# Single replacements in a minibinder against a bacterial Clan AA aspartic protease

The starting design was an 89-residue minibinder that set several of its β-strands against a short helix of the target, a bacterial Clan AA aspartic protease. All structures and binding outcomes described here were computed, and none was measured.

Target sequence: MGLIYADLELFNSDDLALQRRGYLQSDQVRHITIKALVDSGAYMLAINEDIATQLDLPKLDEQLAEMADGRRIKLDIVGPVDVRFANRATTVRAMVLPGNTEPLLGVIPLEDMDVVINPRQQTLVVNPQTPYIPKKPLK

Starting design: ELKIKSIVLNIKSKTKMVTYDDGKSETGEAEDIKLEYDKKKKTVKVTLSDGSKVEIKINKNAKPTSKGNIKAARVREYTSGIRVLIILK

The two are predicted to dock like this:
Amino acid sequence: MGLIYADLELFNSDDLALQRRGYLQSDQVRHITIKALVDSGAYMLAINEDIATQLDLPKLDEQLAEMADGRRIKLDIVGPVDVRFANRATTVRAMVLPGNTEPLLGVIPLEDMDVVINPRQQTLVVNPQTPYIPKKPLK
Amino acid sequence: ELKIKSIVLNIKSKTKMVTYDDGKSETGEAEDIKLEYDKKKKTVKVTLSDGSKVEIKINKNAKPTSKGNIKAARVREYTSGIRVLIILK
């Protein structure tokens, strides 16, 4: 099984809220298109410092993370971020990875958007059983 | 033709991420941009290749200090270093 990437549109959710209320035009909404690694071992959307800076996302919290070498570092939690993939969308918080680390698309946004891996093509696709409306389990 | 909407600068690595009106981005070296960081004053000066300038304080928004193509700027401090956001007109 190879690495699977997804093209995502990320939006500053506060800008979208202001746009809906008539305070911003659509071209004023800060957004970026990124390529993220689909990572079912990750929980959150993880972005890097450049992306967080471009979107001008507010810091909401901090989280301790354990690096591969066992070292613990504090990572910023930013957001909210609107994530769009194909006809799906979700609003989440994001962890800010240091440097220019590749972004990760974790389980929380994956499940909320009801997207699955096509094992034959090794691509992320909208759940083919529910192509128009996401199915969200109530647990 | 797509215009450059913004530039994110990494002071430590001297690289830039350029983002266009459609949200697409590309990264490269920031050789064409002059960056001056005053650690004591917590200020960054940026001069773009077209002569546009801004001076800004850490975690502040700023207007350009001279005539130029800069609409707004912001400096963000992270654990790994400092990033500068430049928004163009």
């Amino acid at each position: 099984m190879g690495l699977i990437y997804a093209d995502l549109e990320l939006f500053n959710s506060d800008d979208l809220a202001l746009q809906r209320r008539g305070y911003l035009q659509s071209d004023q909404v800060r957004h970026i298109t990124i390529k993220a690694l689909v990572d079912s071992g990750a929980y959150m959307l993880a972005i890097n410092e450049d992306i967080a800076t471009q979107l001008d996302l507010p810091k909401l919290d901090e989280q301790l993370a354990e690096m591969a070498d066992g070292r613990r570092i504090k990572l910023d939690i930013v957001g909210p971020v609107d994530v769009r993939f194909a006809n799906r969308a979700t609003t989440v918080r994001a962890m800010v990875l240091p440097g220019n680390t590749e972004p990760l698309l974790g389980v929380i946004p994956l499940e909320d958007m009801d997207v699955v891996i096509n094992p034959r093509q090794q691509t992320l696709v909208v759940n083919p059983q529910t192509p128009y409306i996401p199915k969200k389990p109530l647990k | 033709e797509l215009k450059i909407k913004s530039i994110v600068l990494n002071i430590k690595s001297k690289t830039k991420m350029v983002t266009y009106d459609d949200g697409k981005s590309e990264t490269g070296e920031a050789e064409d941009i002059k960056l001056e960081y005053d650690k004591k004053k917590k200020t960054v000066k940026v001069t773009l290749s077209d002569g546009s300038k801004v001076e800004i304080k850490i975690n502040k928004n700023a207007k350009p200090t001279s005539k130029g193509n800069i609409k707004a700027a912001r400096v963000r401090e992270y654990t790994s270093g400092i990033r500068v956001l430049i928004i163009l007109k």

The target's helix ran from E49 to Q54. The binder's V8, M17 and T19 rested against it, and its S6 hydrogen-bonded to Q54. Binder residues Y78, S80 and R83 gathered around the target's E49, while R74 and R76 formed salt bridges with D56 in the loop after the helix. At another edge, the binder's G23 paired backbone to backbone with the target's T33.

Each round made one replacement in the parent, the best design so far, and was judged against it.

Round 1. Y78->F removed the hydroxyl from a tyrosine in the binder's seventh strand that lay against the target's E49 and V96 and hydrogen-bonded to T53. The change was computed to be favorable and was carried forward. The phenylalanine kept E49 and V96 and added A52. Nearby, the binder's T79 gained hydrogen bonds to the target's D76 and its S80 met P98, though its R76 lost the salt bridge to D56. A plain aromatic ring probably suited this largely nonpolar patch well enough to outweigh the lost bonds.

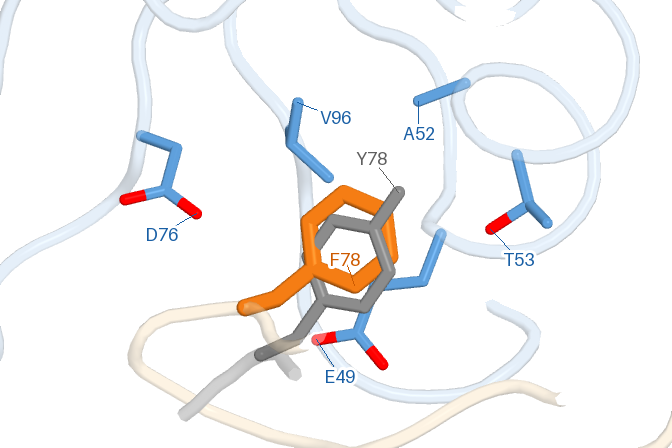
Y78->F with target residues E49, A52, T53, D76 and V96, showing the old side chain in gray, the new one in orange and the target's residues in blue. The close-ups each come from a single predicted structure, whose polar contacts are dashed; the text follows the consensus of the predictions, so the two can differ.

Round 2. L85->Y altered the binder's eighth strand, where leucine only grazed the target's T53 and Q54. The result was a large predicted loss, and the model could no longer place the binder with confidence. There may have been too little room beside the helix for a rigid ring, but no reliable contacts were available to test that idea.

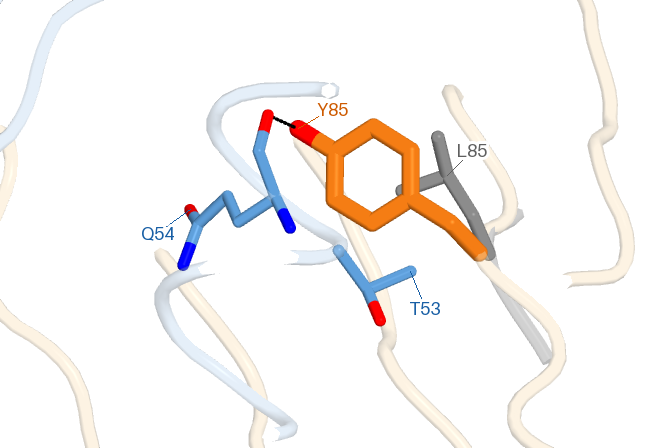
L85->Y with target residues T53 and Q54.

Round 3. G81->I added a branched side chain to the same strand, at a glycine whose backbone hydrogen-bonded to the target's E49. By the model, this variant was far less likely to bind, and its position on the target was uncertain. Glycine permits close approach and backbone angles that isoleucine cannot easily adopt, and either property could have mattered.

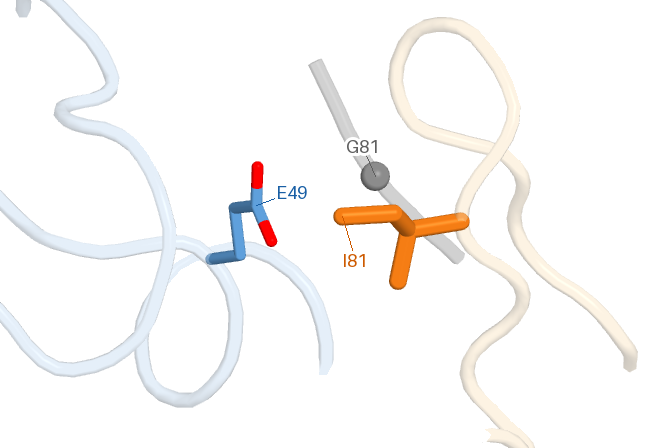
G81->I with target residue E49.

Round 4. D22->L replaced a binder loop aspartate that brushed the target's H31. The modelled interaction got much weaker. The leucine found no lasting partner and the binder moved, its S6 losing the bond to Q54 and its V8 leaving T53 and Q54. New links, including those from the binder's N61 and R76 to the target's D56, did not compensate. Aspartate often stabilizes tight turns, so its role may have been to shape the binder.

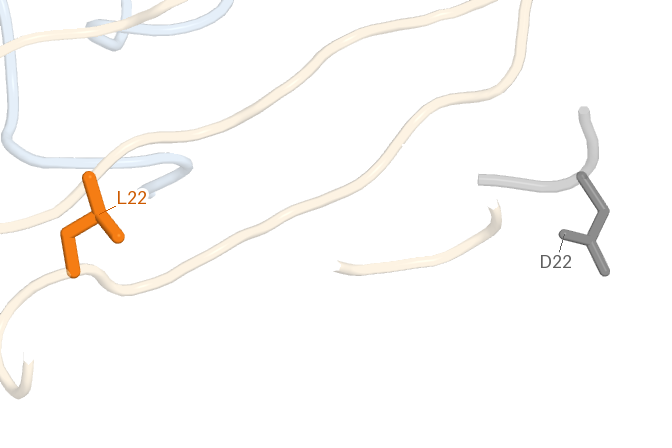
D22->L, with the old binder superimposed on the new pose and no target residue near enough to draw.

Round 5. T19->D introduced a charge in the binder's second strand, where threonine leaned on the target's Q54. This was computed to be unfavorable, even though the aspartate kept that contact and added a hydrogen bond to Q54. The cost may have come from bringing a carboxylate to an acidic surface, or from giving up threonine's preference for strands.

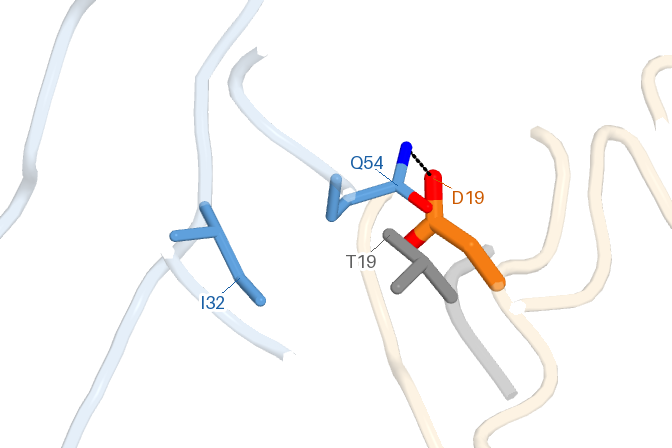
T19->D with target residues I32 and Q54.

Round 6. V8->P changed a valine in the binder's first strand that sat against the target's D50, T53 and Q54. The variant was predicted to bind far more weakly. Proline made no persistent contact, and as the binder settled into another position, its S6 lost Q54 and its M17 lost both I32 and Q54. Lacking a backbone NH, proline probably distorted the strand as well as removing valine's fit to the helix.

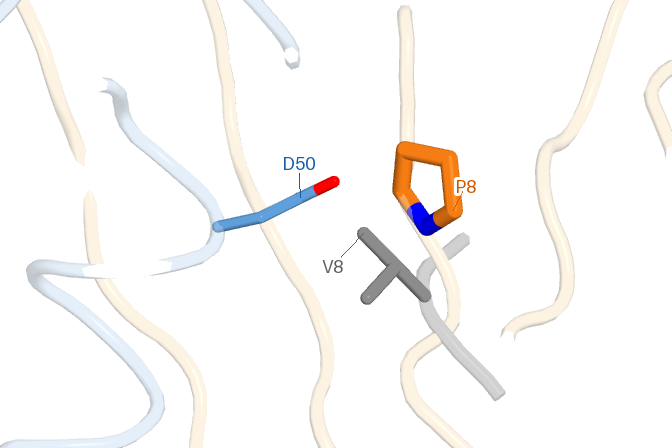
V8->P with target residue D50, the old binder superimposed on the new pose.

Round 7. R74->A shortened an arginine in the binder's seventh strand that, in this parent, lay near the target's likewise positive R30. A predicted loss followed. Alanine had no regular partner, and the binder's T79, S80 and R83 lost contacts with the target's D76, P98 and G99, respectively. Any relief from repulsion seemed to be outweighed, perhaps because a positive charge was still useful near the target's D56.

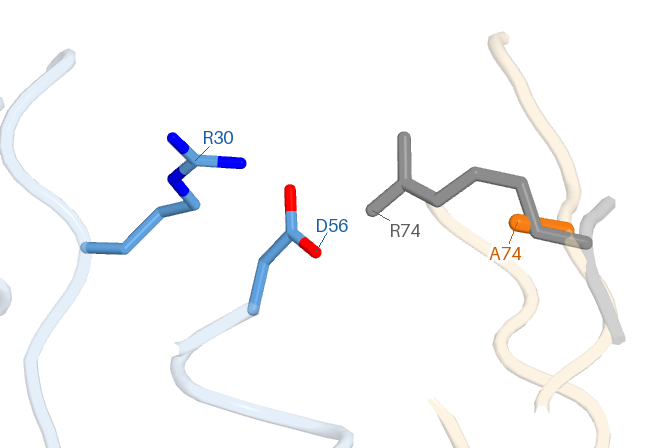
R74->A with target residues R30 and D56.

Round 8. F78->P removed the binder's ring from the target's E49, A52 and V96. The model made binding much less likely. Proline reached only E49, and the binder's neighboring T79, S80 and R83 each gave up a contact. Uncovering the nonpolar patch and disturbing the strand probably both contributed.

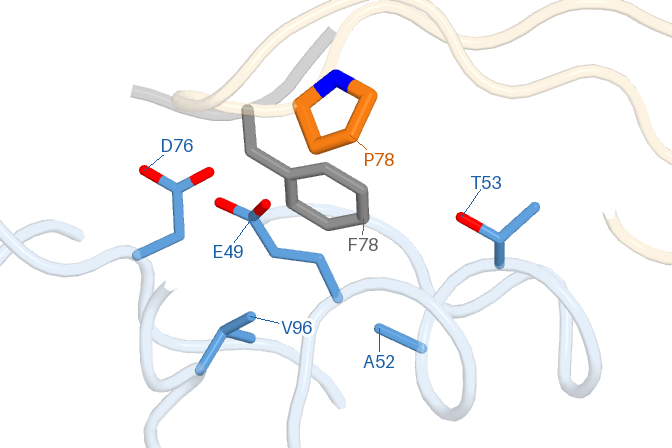
F78->P with target residues E49, A52, T53, D76 and V96.

Round 9. S80->D replaced a binder loop serine that hydrogen-bonded to the target's E49 and touched P98. The modelled interaction weakened. The aspartate kept neither contact and placed its negative charge beside that of E49, while the binder's T79 and R83 each lost a hydrogen bond. Exchanging a hydrogen-bond donor for a repelling group was the likely cause.

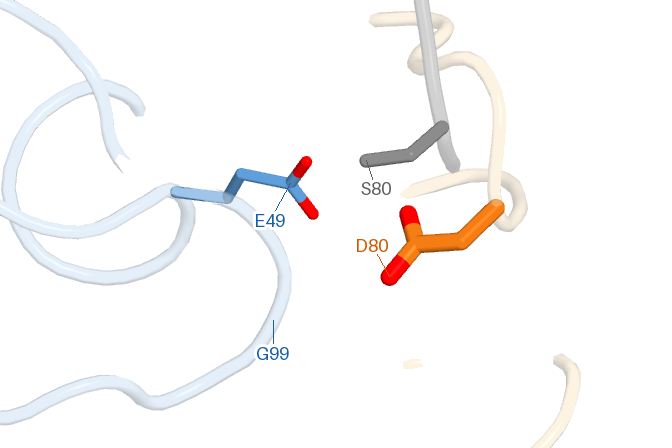
S80->D with target residues E49 and G99, the old binder superimposed on the new pose.

Round 10. R83->W changed an arginine in the binder's eighth strand that formed salt bridges with the target's E49 and D50, lay along E49 and T53, and bonded to the backbone of G99. The replacement was computed to be strongly unfavorable. Tryptophan touched all of these residues and hydrogen-bonded to E49, but it could form no salt bridges. The binder's S6 also lost Q54, and its V8 lost D50 and T53. The ring apparently gave up charge pairing while crowding other residues off the helix.

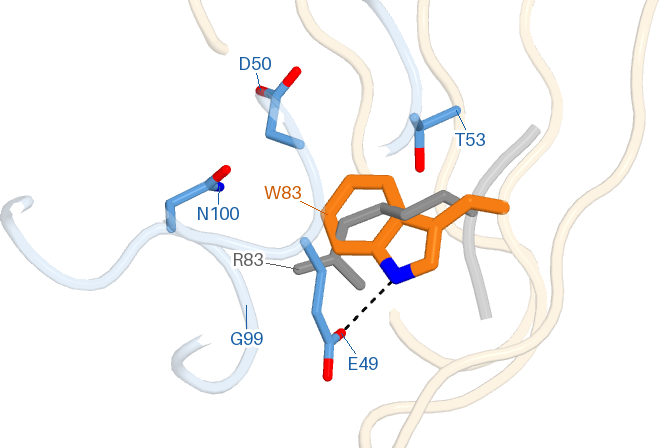
R83->W with target residues E49, D50, T53, G99 and N100.

Round 11. D21->T altered a binder loop aspartate in marginal contact with the target's H31. Predicted binding was essentially unchanged, and the parent was retained. Threonine approached H31 just as lightly, suggesting that either small polar residue could serve here.

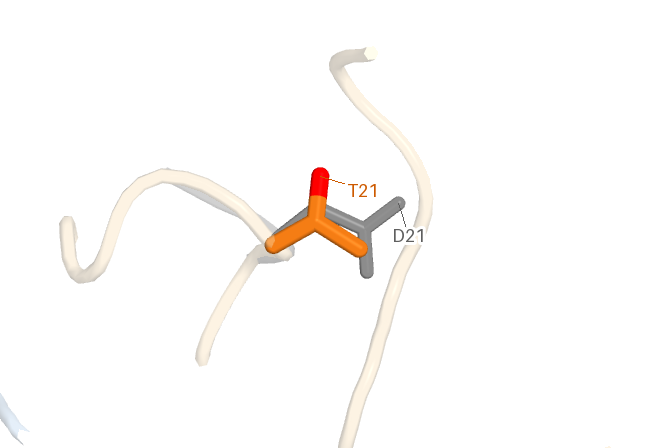
D21->T, with no target residue near enough to draw.

Round 12. R74->K returned to the binder's arginine near the target's R30. This produced a predicted gain, and the variant became the parent. Lysine formed a salt bridge with the target's D56 and was no longer close to R30, although the binder's R83 lost its bond to G99. Together with the alanine result, this suggested that the site favored a positive charge able to reach D56 while avoiding R30.

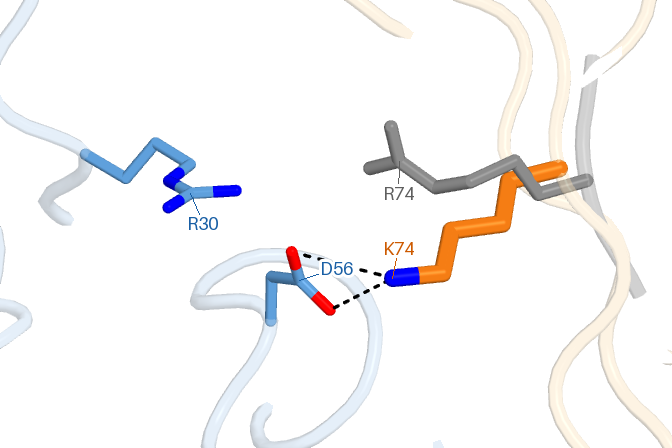
R74->K with target residues R30 and D56.

Round 13. R83->Q neutralized the binder's arginine that paired with the target's E49 and D50 and lay against T53. The variant was predicted to bind more weakly. Glutamine hydrogen-bonded to both acids and still touched E49 and T53, so much of the fit survived. Since both glutamine and tryptophan fell short, the positive charge itself probably mattered.

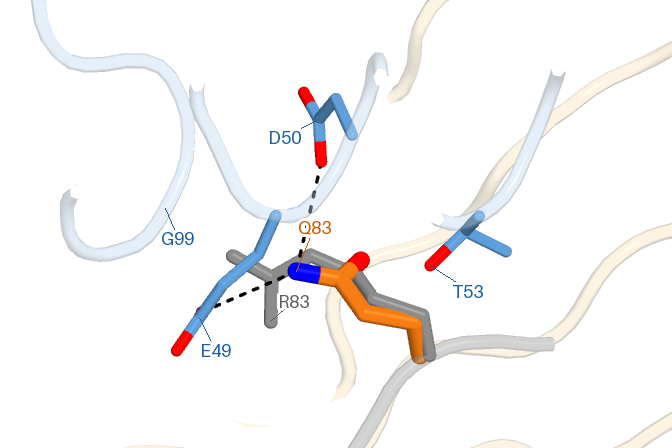
R83->Q with target residues E49, D50, T53 and G99.

Round 14. K5->A trimmed a lysine in the binder's first strand that hydrogen-bonded to the backbone of the target's D27. The change was computed to be about neutral and was not kept. Alanine held no contact with the target, implying that this peripheral bond from a flexible side chain had been worth little.

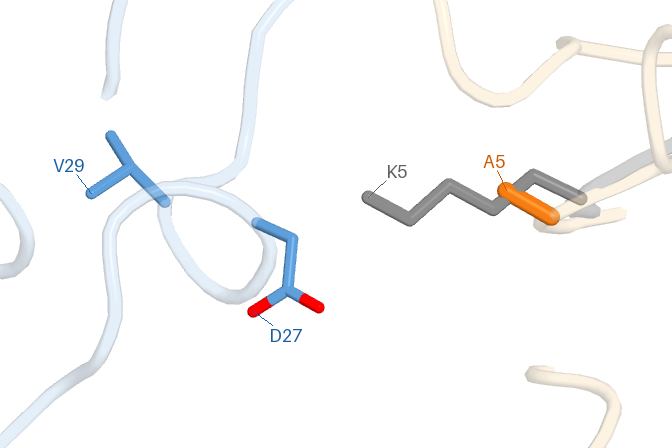
K5->A with target residues D27 and V29.

Round 15. M17->R replaced a methionine in the binder's second strand that nestled against the target's I32, D50 and Q54. The predicted loss was large. Arginine made a salt bridge with D50 but gave up the close fit. Despite the neighboring acid, this spot appeared to need a nonpolar side chain that could cover I32.

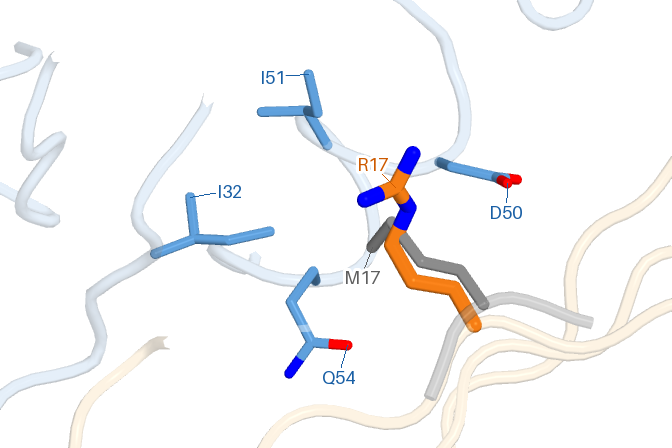
M17->R with target residues I32, D50, I51 and Q54.

Round 16. G23->N gave a side chain to the glycine in the binder's third strand that paired with the backbone of the target's T33. By the model, the variant was more likely to bind, and it became the parent. Asparagine preserved the pairing while resting against the target's H31 and hydrogen-bonding to it. Elsewhere, the binder's G81 and R83 bonded to E49 and G99 and its T79 met the target's K74, while its K5 and S25 let go of D27 and I32. Asparagine tolerates many of glycine's backbone angles, which probably let it add a contact without strain.

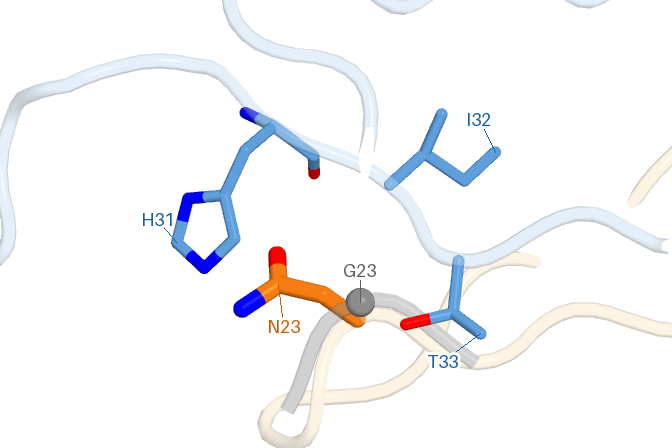
G23->N with target residues H31, I32 and T33.

Round 17. V18->D changed a valine in the binder's second strand that had no consistent contact with the target. The outcome was computed to be highly unfavorable, with no dependable placement of the binder. Interface contacts did not explain this. Because side chains alternate sides along a strand, V18 probably pointed away from M17 and T19 into the binder's core, where a charge could upset the fold.

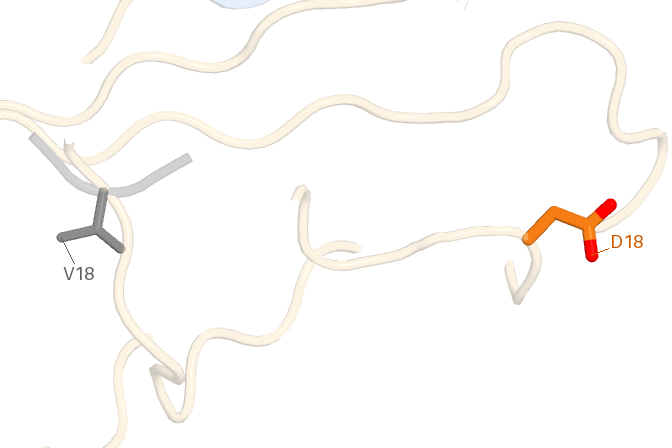
V18->D, with the variant superimposed on the earlier design's pose and no target residue near enough to draw.

Round 18. S66->V replaced a binder loop serine that did not engage the target. The modelled interaction stayed about as strong, so the parent stood. Valine also stayed clear of the target. The binder's T79 and G81 lost hydrogen bonds to D76 and E49 without evident cost, a caution against reading much into any single modelled bond.

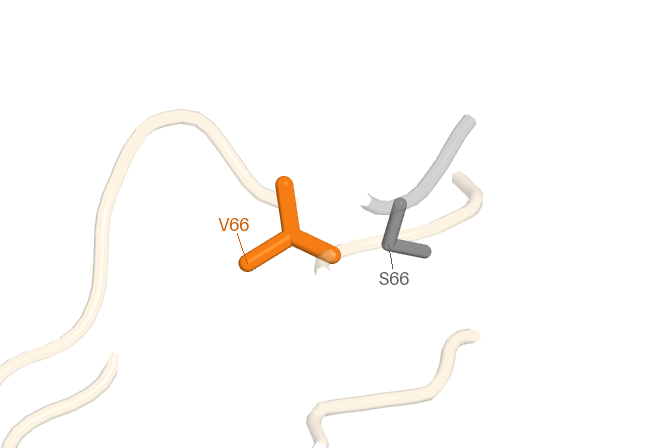
S66->V, with no target residue near enough to draw.

The best design overall came from round 16 and carried G23->N/R74->K/Y78->F. It was predicted to bind far more tightly than the starting design, and its interface was modelled with confidence.

Final design: ELKIKSIVLNIKSKTKMVTYDDNKSETGEAEDIKLEYDKKKKTVKVTLSDGSKVEIKINKNAKPTSKGNIKAAKVREFTSGIRVLIILK

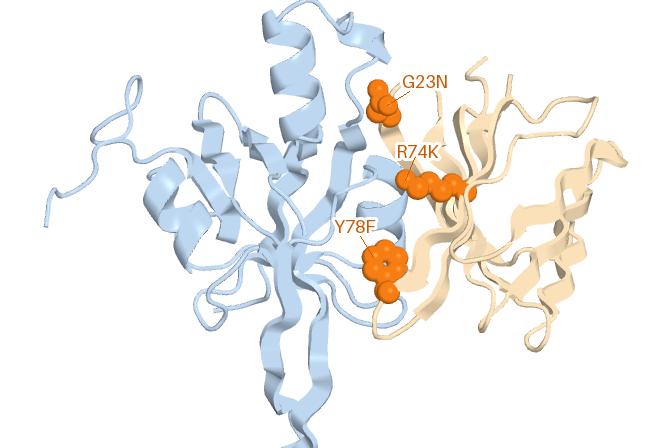
The whole final complex, with the target in pale blue, the binder in pale orange and the side chains that differ from the start as orange spheres.

For this target, the predictions favor a binder that covers the E49–Q54 helix with well-fitted nonpolar side chains and meets its acids with precisely placed positive charges. On the binder, that means valine at 8 against the helix, methionine at 17 beside the target's I32, and phenylalanine at 78 over A52 and V96. Arginine is favored at binder position 83 for E49 and D50, and lysine at 74 for D56. Small neutral polar residues suit the remaining contacts: threonine at 19 against Q54, serine at 80 for E49, and asparagine at 23 for H31, with its backbone paired to T33.

The predictions disfavor acids at binder positions 19 and 80, arginine at 17, proline in the contacting strands, and added bulk at 81 or 85. They also favor keeping the binder's V18 and D22, which hardly meet the target but may hold the binding surface in shape. Positions 5, 21 and 66 tolerated the replacements tried. A new hydrogen bond or salt bridge is not expected to help if it costs a good fit or a needed charge.